Target, a mitochondrial inner membrane protease subunit from Eleutherozoa: MSTARKAFKIFIGGFVFGVGGSLTFFDKVGYFATVDGKSMQPVLNPIHETQRDIIFLNHFAVREYQLKRGDIVSLASPSRPDEVLIKRVIALEGDTIRTLSYKNRYVTIPEGHCWIEGDHHSVSLDSNYFGPVALGLVHARASRIIWPLHRQQRLEPRLPKDRQPISLSPSLVEELMEEYQEVESLELEDVQI

Starting design, a 63-residue minibinder: MSIYEELIELVDTFKENGKLDQTLLVKILNKLSEAKKSGSPKSMKSKNAIMQIIKEIKKLLEQ

Co-folded model of the target and the binder:
Amino acid sequence: MSTARKAFKIFIGGFVFGVGGSLTFFDKVGYFATVDGKSMQPVLNPIHETQRDIIFLNHFAVREYQLKRGDIVSLASPSRPDEVLIKRVIALEGDTIRTLSYKNRYVTIPEGHCWIEGDHHSVSLDSNYFGPVALGLVHARASRIIWPLHRQQRLEPRLPKDRQPISLSPSLVEELMEEYQEVESLELEDVQI
Amino acid sequence: MSIYEELIELVDTFKENGKLDQTLLVKILNKLSEAKKSGSPKSMKSKNAIMQIIKEIKKLLEQ
């Protein structure tokens, strides 16, 4: 019994370690997911493709709160917690941005939150609807398209030029002056003389 | 209290602080956007007030 019991314990230990190691890997590293929907077009599920993209979702960036502006992330929907969304991080805590259709035109992102948007704005339900999103809802960063094979590529952090955080600087004031000067100039033409 | 009166009050608070306060400046920017959406300005006095407010903000940012 001693020798047979030792052999059994070694076998059970190896099996438990192998299963535990595999579960730890997927919990800490990442997994694959099929992208449903059109909110991240053209980057994900482009119009002329017949197959949905399959992506690798990376847990490392989320676990360490090392998200970057421009990352594509998966998150629990703030409005429907059993839904999973795929969106782009536009802004992080402390950033001030000009919103697209949110109730406030300018938002400073609170601590522990981020701002997310779909690349296909017209069909995307995102922070322009439900506001800043708690980082606790973010599950993973999309790091690669792995399928279809002809679309295999890295998904680099990319922040559209028109979605950059705003600087509270004289250039912003110049933009505001142009906006309101258009109205003033029409009335000044009527008044001069 | 009208949108323009609220905006003037916010800018006066900003000037009294004497320093750039991002929270207050964002409130001012949101009020300017709100005023534009509502079909503002309705009068020459309101238009001149908005332009003065923008010029005051410019001065404070250039300090």
């Amino acid at each position: 019994m001693s020798t047979a019991r030792k052999a059994f314990k070694i076998f059970i230990g190896g099996f438990v370690f192998g299963v535990g190691g595999s579960l730890t890997f997927f919990d800490k590293v990442g997994y694959f997911a099929t992208v449903d929907g059109k909110s991240m077009q053209p980057v994900l599920n482009p119009i002329h493709e017949t197959q949905r993209d399959i992506i690798f979702l990376n847990h490392f960036a989320v676990r360490e709160y090392q998200l970057k502006r421009g990352d594509i992330v998966s998150l629990a929907s703030p409005s429907r917690p059993d839904e999973v969304l795929i969106k782009r991080v536009i802004a992080l805590e402390g950033d001030t941005i000009r919103t697209l259709s949110y109730k406030n035109r300018y938002v400073t992102i609170p601590e522990g939150h981020c701002w997310i948007e779909g690349d296909h704005h017209s069909v995307s339900l995102d922070s322009n609807y439900f506001g800043p999103v708690a980082l606790g809802l973010v599950h993973a960063r999309a790091s690669r398209i792995i399928w279809p094979l002809h679309r295999q590529q890295r998904l680099e952090p990319r922040l559209p030029k028109d979605r950059q955080p705003i600087s509270l600087s004289p250039s912003l004031v110049e933009e505001l002056m142009e906006e309101y000067q258009e109205v003033e100039s029409l009335e000044l033409e009527d008044v001069q003389i | 209290m009208s949108i323009y009166e609220e905006l003037i009050e916010l800018v006066d608070t900003f000037k009294e602080n004497g320093k750039l306060d991002q929270t207050l400046l964002v409130k001012i920017l949101n009020k300017l956007s709100e005023a534009k959406k509502s079909g503002s300005p309705k009068s020459m006095k309101s238009k001149n007030a908005i332009m003065q407010i923008i010029k005051e903000i410019k001065k404070l940012l250039e300090q």

The site combined a stretch of the target from L168 to S185, largely helical, with a strand-and-loop patch around T96, R105 and Y106. The binder's second helix lay against that patch and reached target L168, L172, E179 and Y180, while its third helix followed the target's helical stretch. All structures and outcomes here were predicted by a model, and none was checked by experiment.

Each candidate was made from the current lead, initially the starting design, and compared with it. Replacements were always in the binder.

## Candidate 1: positions 26 and 32

With V26->N and L32->V, both in the second helix, predicted affinity decreased sharply. V26 had rested against target Y106, and the backbone of L32 had hydrogen-bonded to target Y180. The variant could not be placed reliably. Asparagine is a polar partner for an aromatic ring and valine favors helices less than leucine, so either could have contributed.

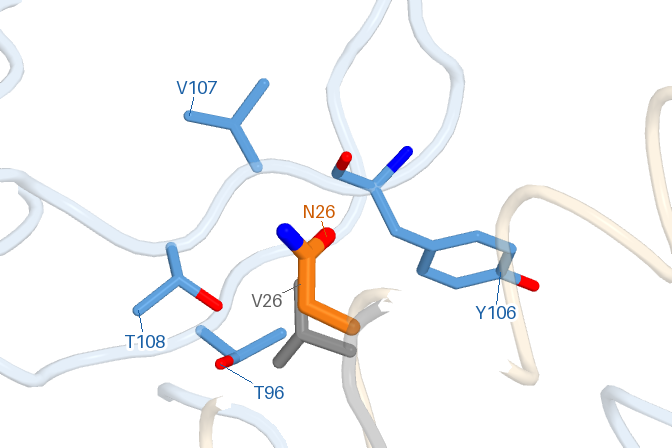
V26->N near target T96, Y106 and T108, with the old side chain gray, the new one orange and target residues blue. In every panel, a dashed line is a polar contact in that particular model; the discussion ignores those that don't recur across predictions.

## Candidate 2: positions 44 and 51

M44->P and M51->K, in the third helix, left predicted affinity essentially unchanged. M44 had only grazed target V191, and M51 had brushed target M177, Y180, Q181 and E184. Neither new residue held a lasting contact, but there had been little to lose.

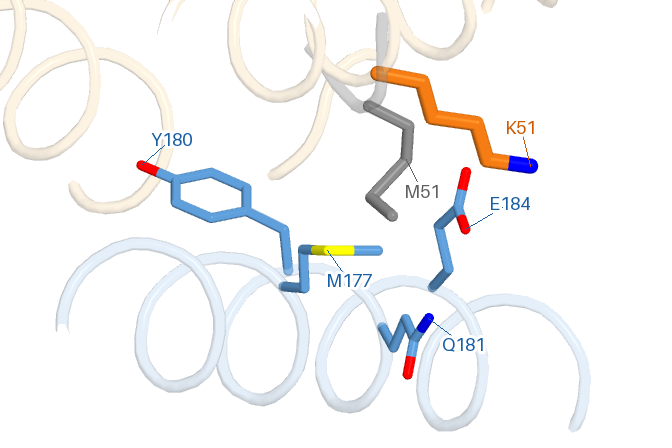
M51->K beside target M177, Y180, Q181 and E184.

## Candidate 3: positions 32, 50 and 61

The combination of L32->A, I50->V and L61->E came out behind in the prediction. L32 and I50 had both met target Y180, and L61 had covered target L168 and S169. No dependable binding geometry emerged. Two side chains shrank and the third became charged, so lost hydrophobic surface was a plausible cause.

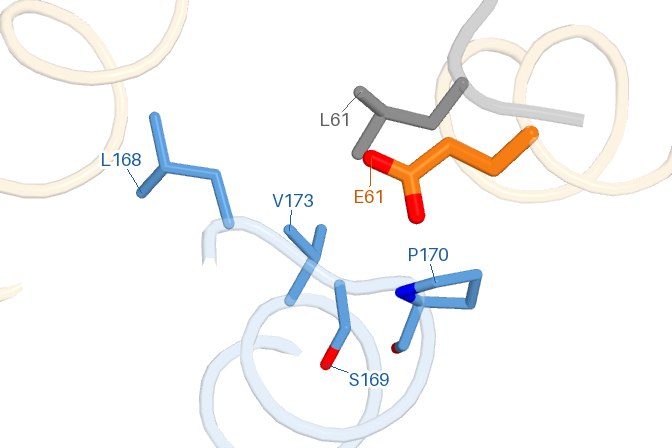
L61->E near target L168, S169, P170 and V173.

## Candidate 4: position 22

Q22->S made no appreciable difference to predicted affinity. In the second helix, glutamine had hydrogen-bonded to target T96 and leaned on target L168. The shorter serine lost the bond and scarcely reached L168, suggesting that these contacts were dispensable.

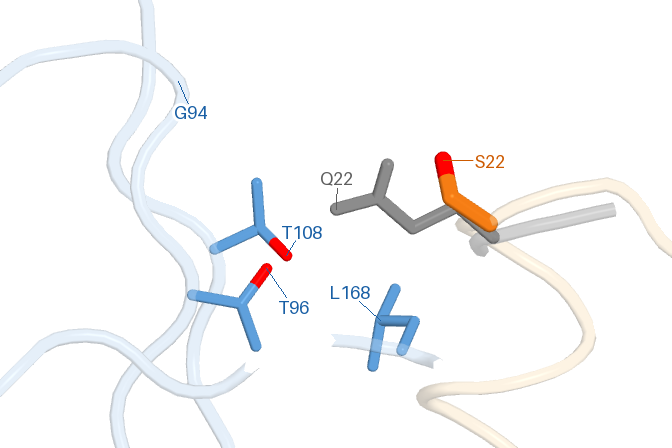
Q22->S near target G94, T96, T108 and L168.

## Candidate 5: positions 30 and 41

N30->E together with P41->F fell far behind in the prediction. N30, in the second helix, had hydrogen-bonded to the backbone of target R105 and Y106, whereas P41 sat in a loop without a stable contact. The model found no convincing complex. Glutamate is longer and lacks asparagine's side-chain hydrogen-bond donor, which may have spoiled that fit, though the bulky phenylalanine could also have interfered.

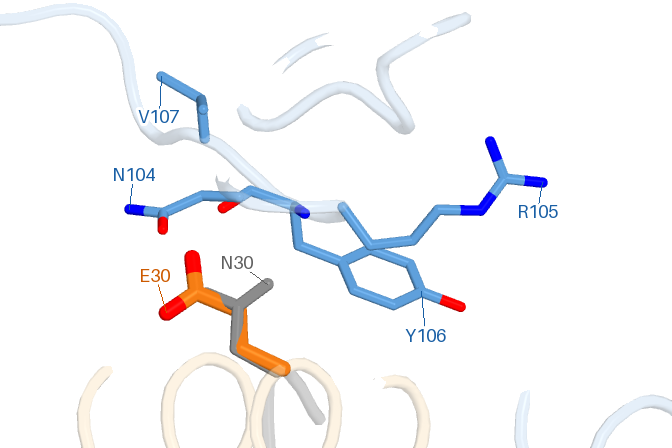
N30->E laid onto the earlier design's pose, beside target N104, R105 and Y106.

## Candidate 6: position 29

After L29->M, predicted affinity stayed about level. Both side chains reached from the second helix to target Y106 and L172. Methionine is hydrophobic and similar in size to leucine, which probably let it fill the same space.

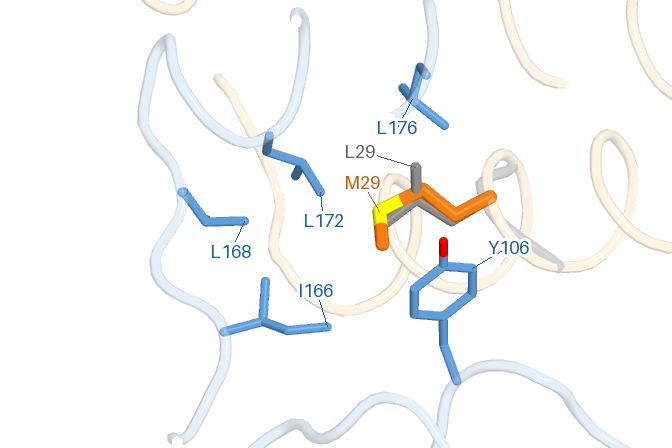
L29->M among target Y106, L168, L172 and L176.

## Candidate 7: position 22

Q22->E roughly tied with the current lead in the prediction. Glutamate kept the contact with target L168 but lost the hydrogen bond to target T96, and the binder shifted on the target. As with serine, that bond appeared to matter little.

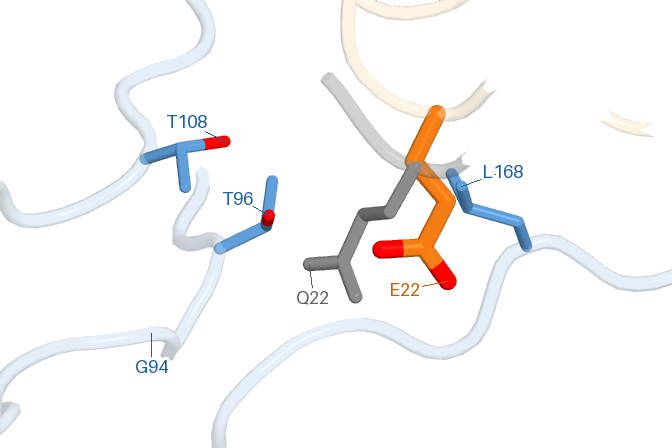
Q22->E near target G94, T96, T108 and L168.

## Candidate 8: positions 20, 25 and 50

Predicted affinity decreased with L20->E, L25->K and I50->V. L25, in the second helix, had lain against target L168, which loop residue L20 touched lightly, and I50 had met target Y180. The variant's placement was uncertain. Two new charges beside a target leucine may have been unfavorable, but the smaller valine could have contributed. The starting design remained the current lead.

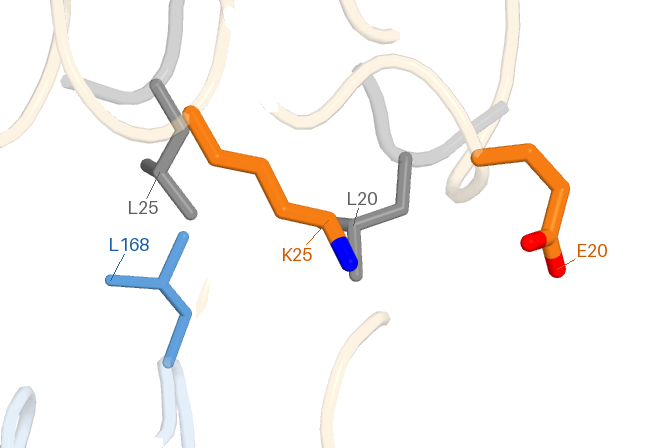
L25->K and L20->E around target L168.

## Candidate 9: positions 43 and 54

S43->T with I54->L came out ahead in the prediction. Loop position 43 made no lasting target contact before or after. In the third helix, I54 had touched target L176, M177 and Y180; leucine kept the first two and exchanged Y180 for V173. Binder N30, K47 and M51 gained contacts with target N104, Y180 and Q181, respectively.

Leucine's different branching may have suited this hydrophobic face, although it was never tried alone. Both replacements entered the current lead.

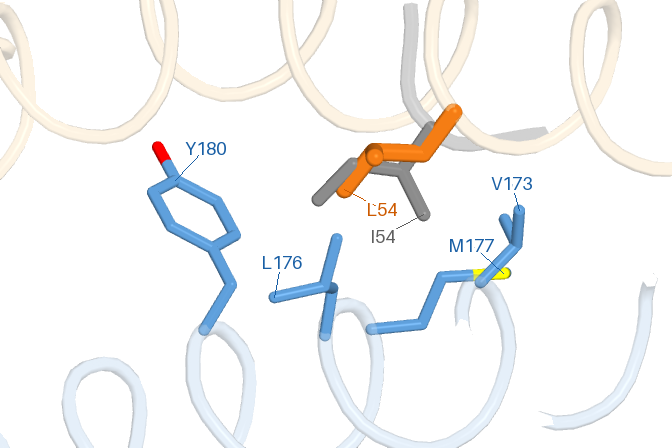
I54->L against target V173, L176, M177 and Y180.

## Candidate 10: position 61

L61->Y lowered predicted affinity. Near the end of the third helix, leucine had been touching target S169 and P170. Tyrosine kept both and added target L168, including a hydrogen bond to its backbone, while binder I57 reached target V173.

However, binder N30 lost target N104 and binder K47 lost target Y180. The larger ring may have gained locally at the expense of the fit elsewhere.

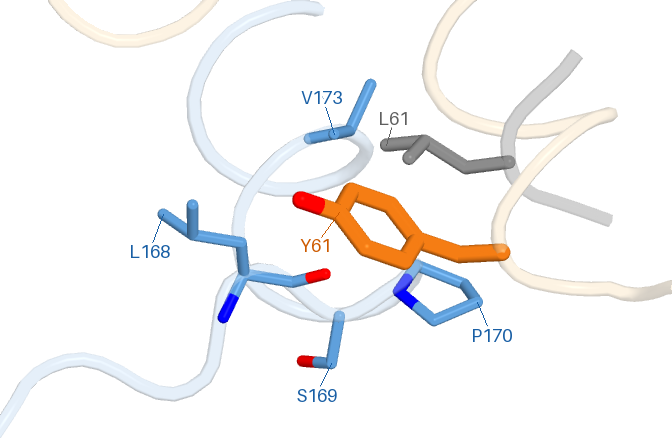
L61->Y beside target L168, S169, P170 and V173.

## Candidate 11: positions 22, 33 and 41

Predicted affinity increased with Q22->K, S33->D and P41->V. Lysine stayed against target L168 and traded the hydrogen bond with target T96 for one to the backbone of target G94. Position 33, in the second helix, still touched target R105, and position 41 retained the contact it had by then made with target Y180. Binder L32 and K36 also engaged Y180, while binder K47 let go of it.

Aspartate's negative charge may have complemented the arginine, though no salt bridge appeared. No replacement could be credited separately, and all three joined the current lead.

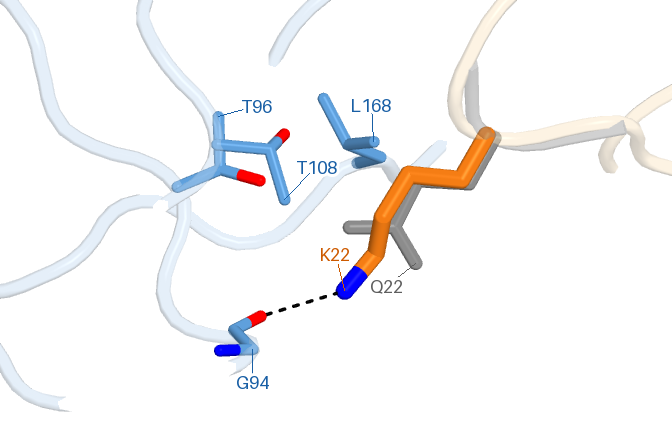
Q22->K near target G94, T96, T108 and L168.

## Candidate 12: positions 30, 41 and 62

A large decrease in predicted affinity followed N30->L, V41->I and E62->D. N30 had touched target N104 and Y106 and bonded to the R105 and Y106 backbone. V41 had met target Y180, and E62, ending the third helix, target P170. No trustworthy arrangement was found.

Leucine's side chain cannot form hydrogen bonds, and the other two replacements were conservative. This pointed toward N30, as Candidate 5 had, without isolating it.

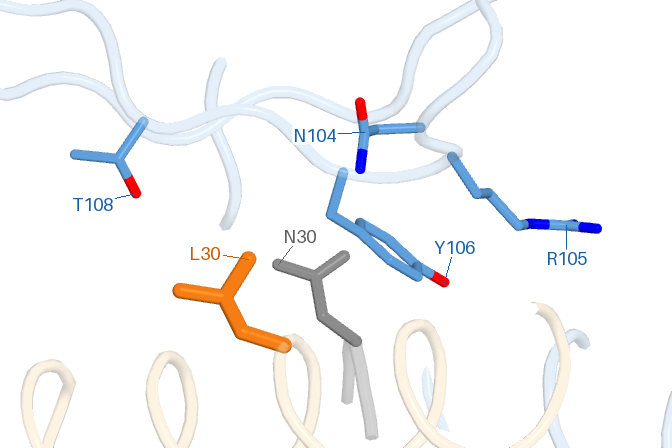
N30->L near target N104, R105, Y106 and T108.

## Candidate 13: positions 26 and 42

The candidate carrying V26->A and K42->P came out behind in the prediction. Valine had sat firmly against target Y106, but alanine only skimmed Y106 and T108. Proline lost the faint contact of loop residue K42 with target E187, and binder L32, K36 and V41 all lost target Y180. Reduced cover of Y106, a stiffened loop, or both could have been responsible.

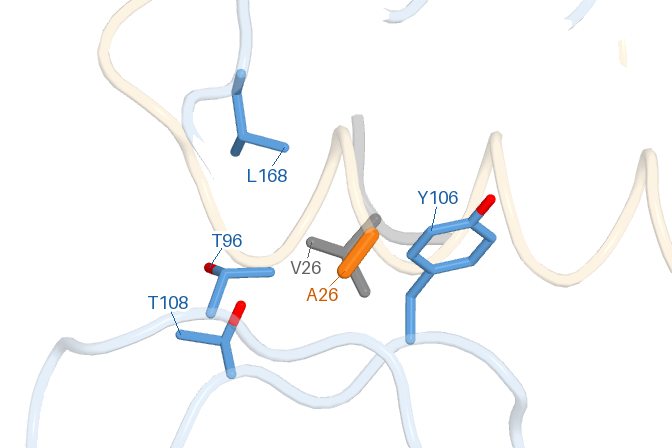
V26->A near target T96, Y106, T108 and L168.

## Candidate 14: position 25

L25->A raised predicted affinity. Alanine still touched target L168, and binder L20, I28 and L29 now closed around that residue too, although binder K22 lost it. The smaller side chain probably made room for L168 to settle among several hydrophobic neighbors. This candidate became the current lead.

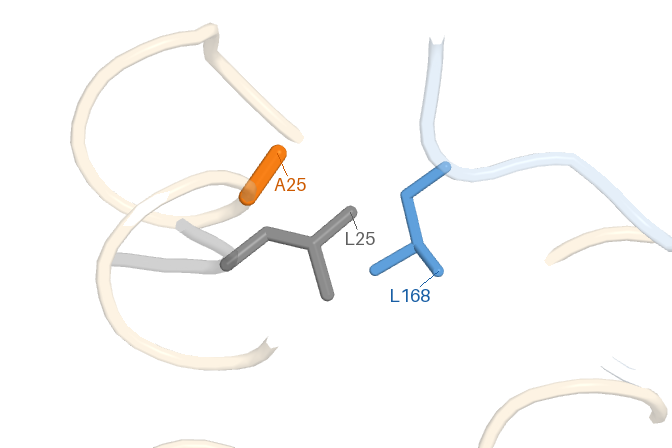
L25->A beside target L168.

## Candidate 15: positions 50 and 58

With I50->V and K58->A, predicted affinity decreased. Valine kept the contact with target Y180. K58, in the third helix, had lain along target P170, V173 and E174 and formed a salt bridge with E174; alanine retained only V173.

Binder A25, I28 and L29 lost target L168, while K22 regained it and N30 touched target N104. Losing the salt bridge was a plausible cause, but I50->V had also appeared in two other unfavorable combinations and was never tested alone.

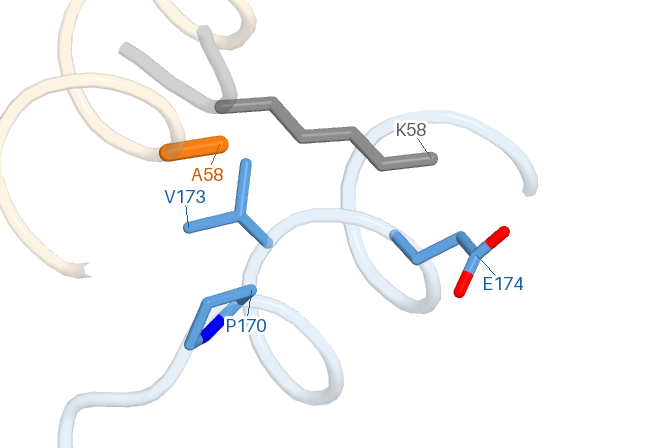
K58->A near target P170, V173 and E174.

## The final design and its interface

Candidate 14 was the best overall, carrying Q22->K, L25->A, S33->D, P41->V, S43->T and I54->L. It came out far ahead of the starting design in the prediction, with a confidently modelled interface.

Final sequence: MSIYEELIELVDTFKENGKLDKTLAVKILNKLDEAKKSGSVKTMKSKNAIMQILKEIKKLLEQ

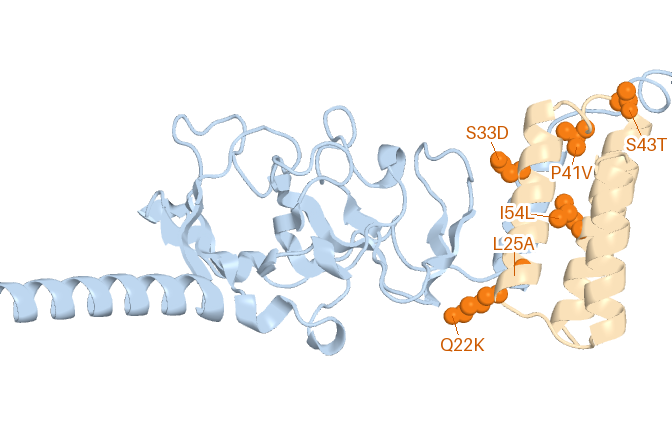
The final complex, with the target pale blue, the binder pale orange and side chains that differ from the start as orange spheres.

The predictions favored a hydrophobic cradle for target L168, with a small alanine at binder position 25 surrounded by L20, I28 and L29. Target Y106 was covered by binder V26 and by position 29, where leucine and methionine served equally. Along the target helix, the favored design placed binder L54 against V173, L176 and M177, with V41, I50 and M51 against Y180. At binder position 61, leucine was preferred to tyrosine.

Among polar contacts, the predictions supported keeping binder N30 for the backbone of target R105 and Y106, and K58 for target E174, although both lessons came from combined replacements. The final design also paired binder K36 with target E179 and D33 with target R105, while position 22 accepted several polar side chains. Combinations that put charges at binder positions 20 and 25, replaced N30, or trimmed V26, I50 or K58 were disfavored.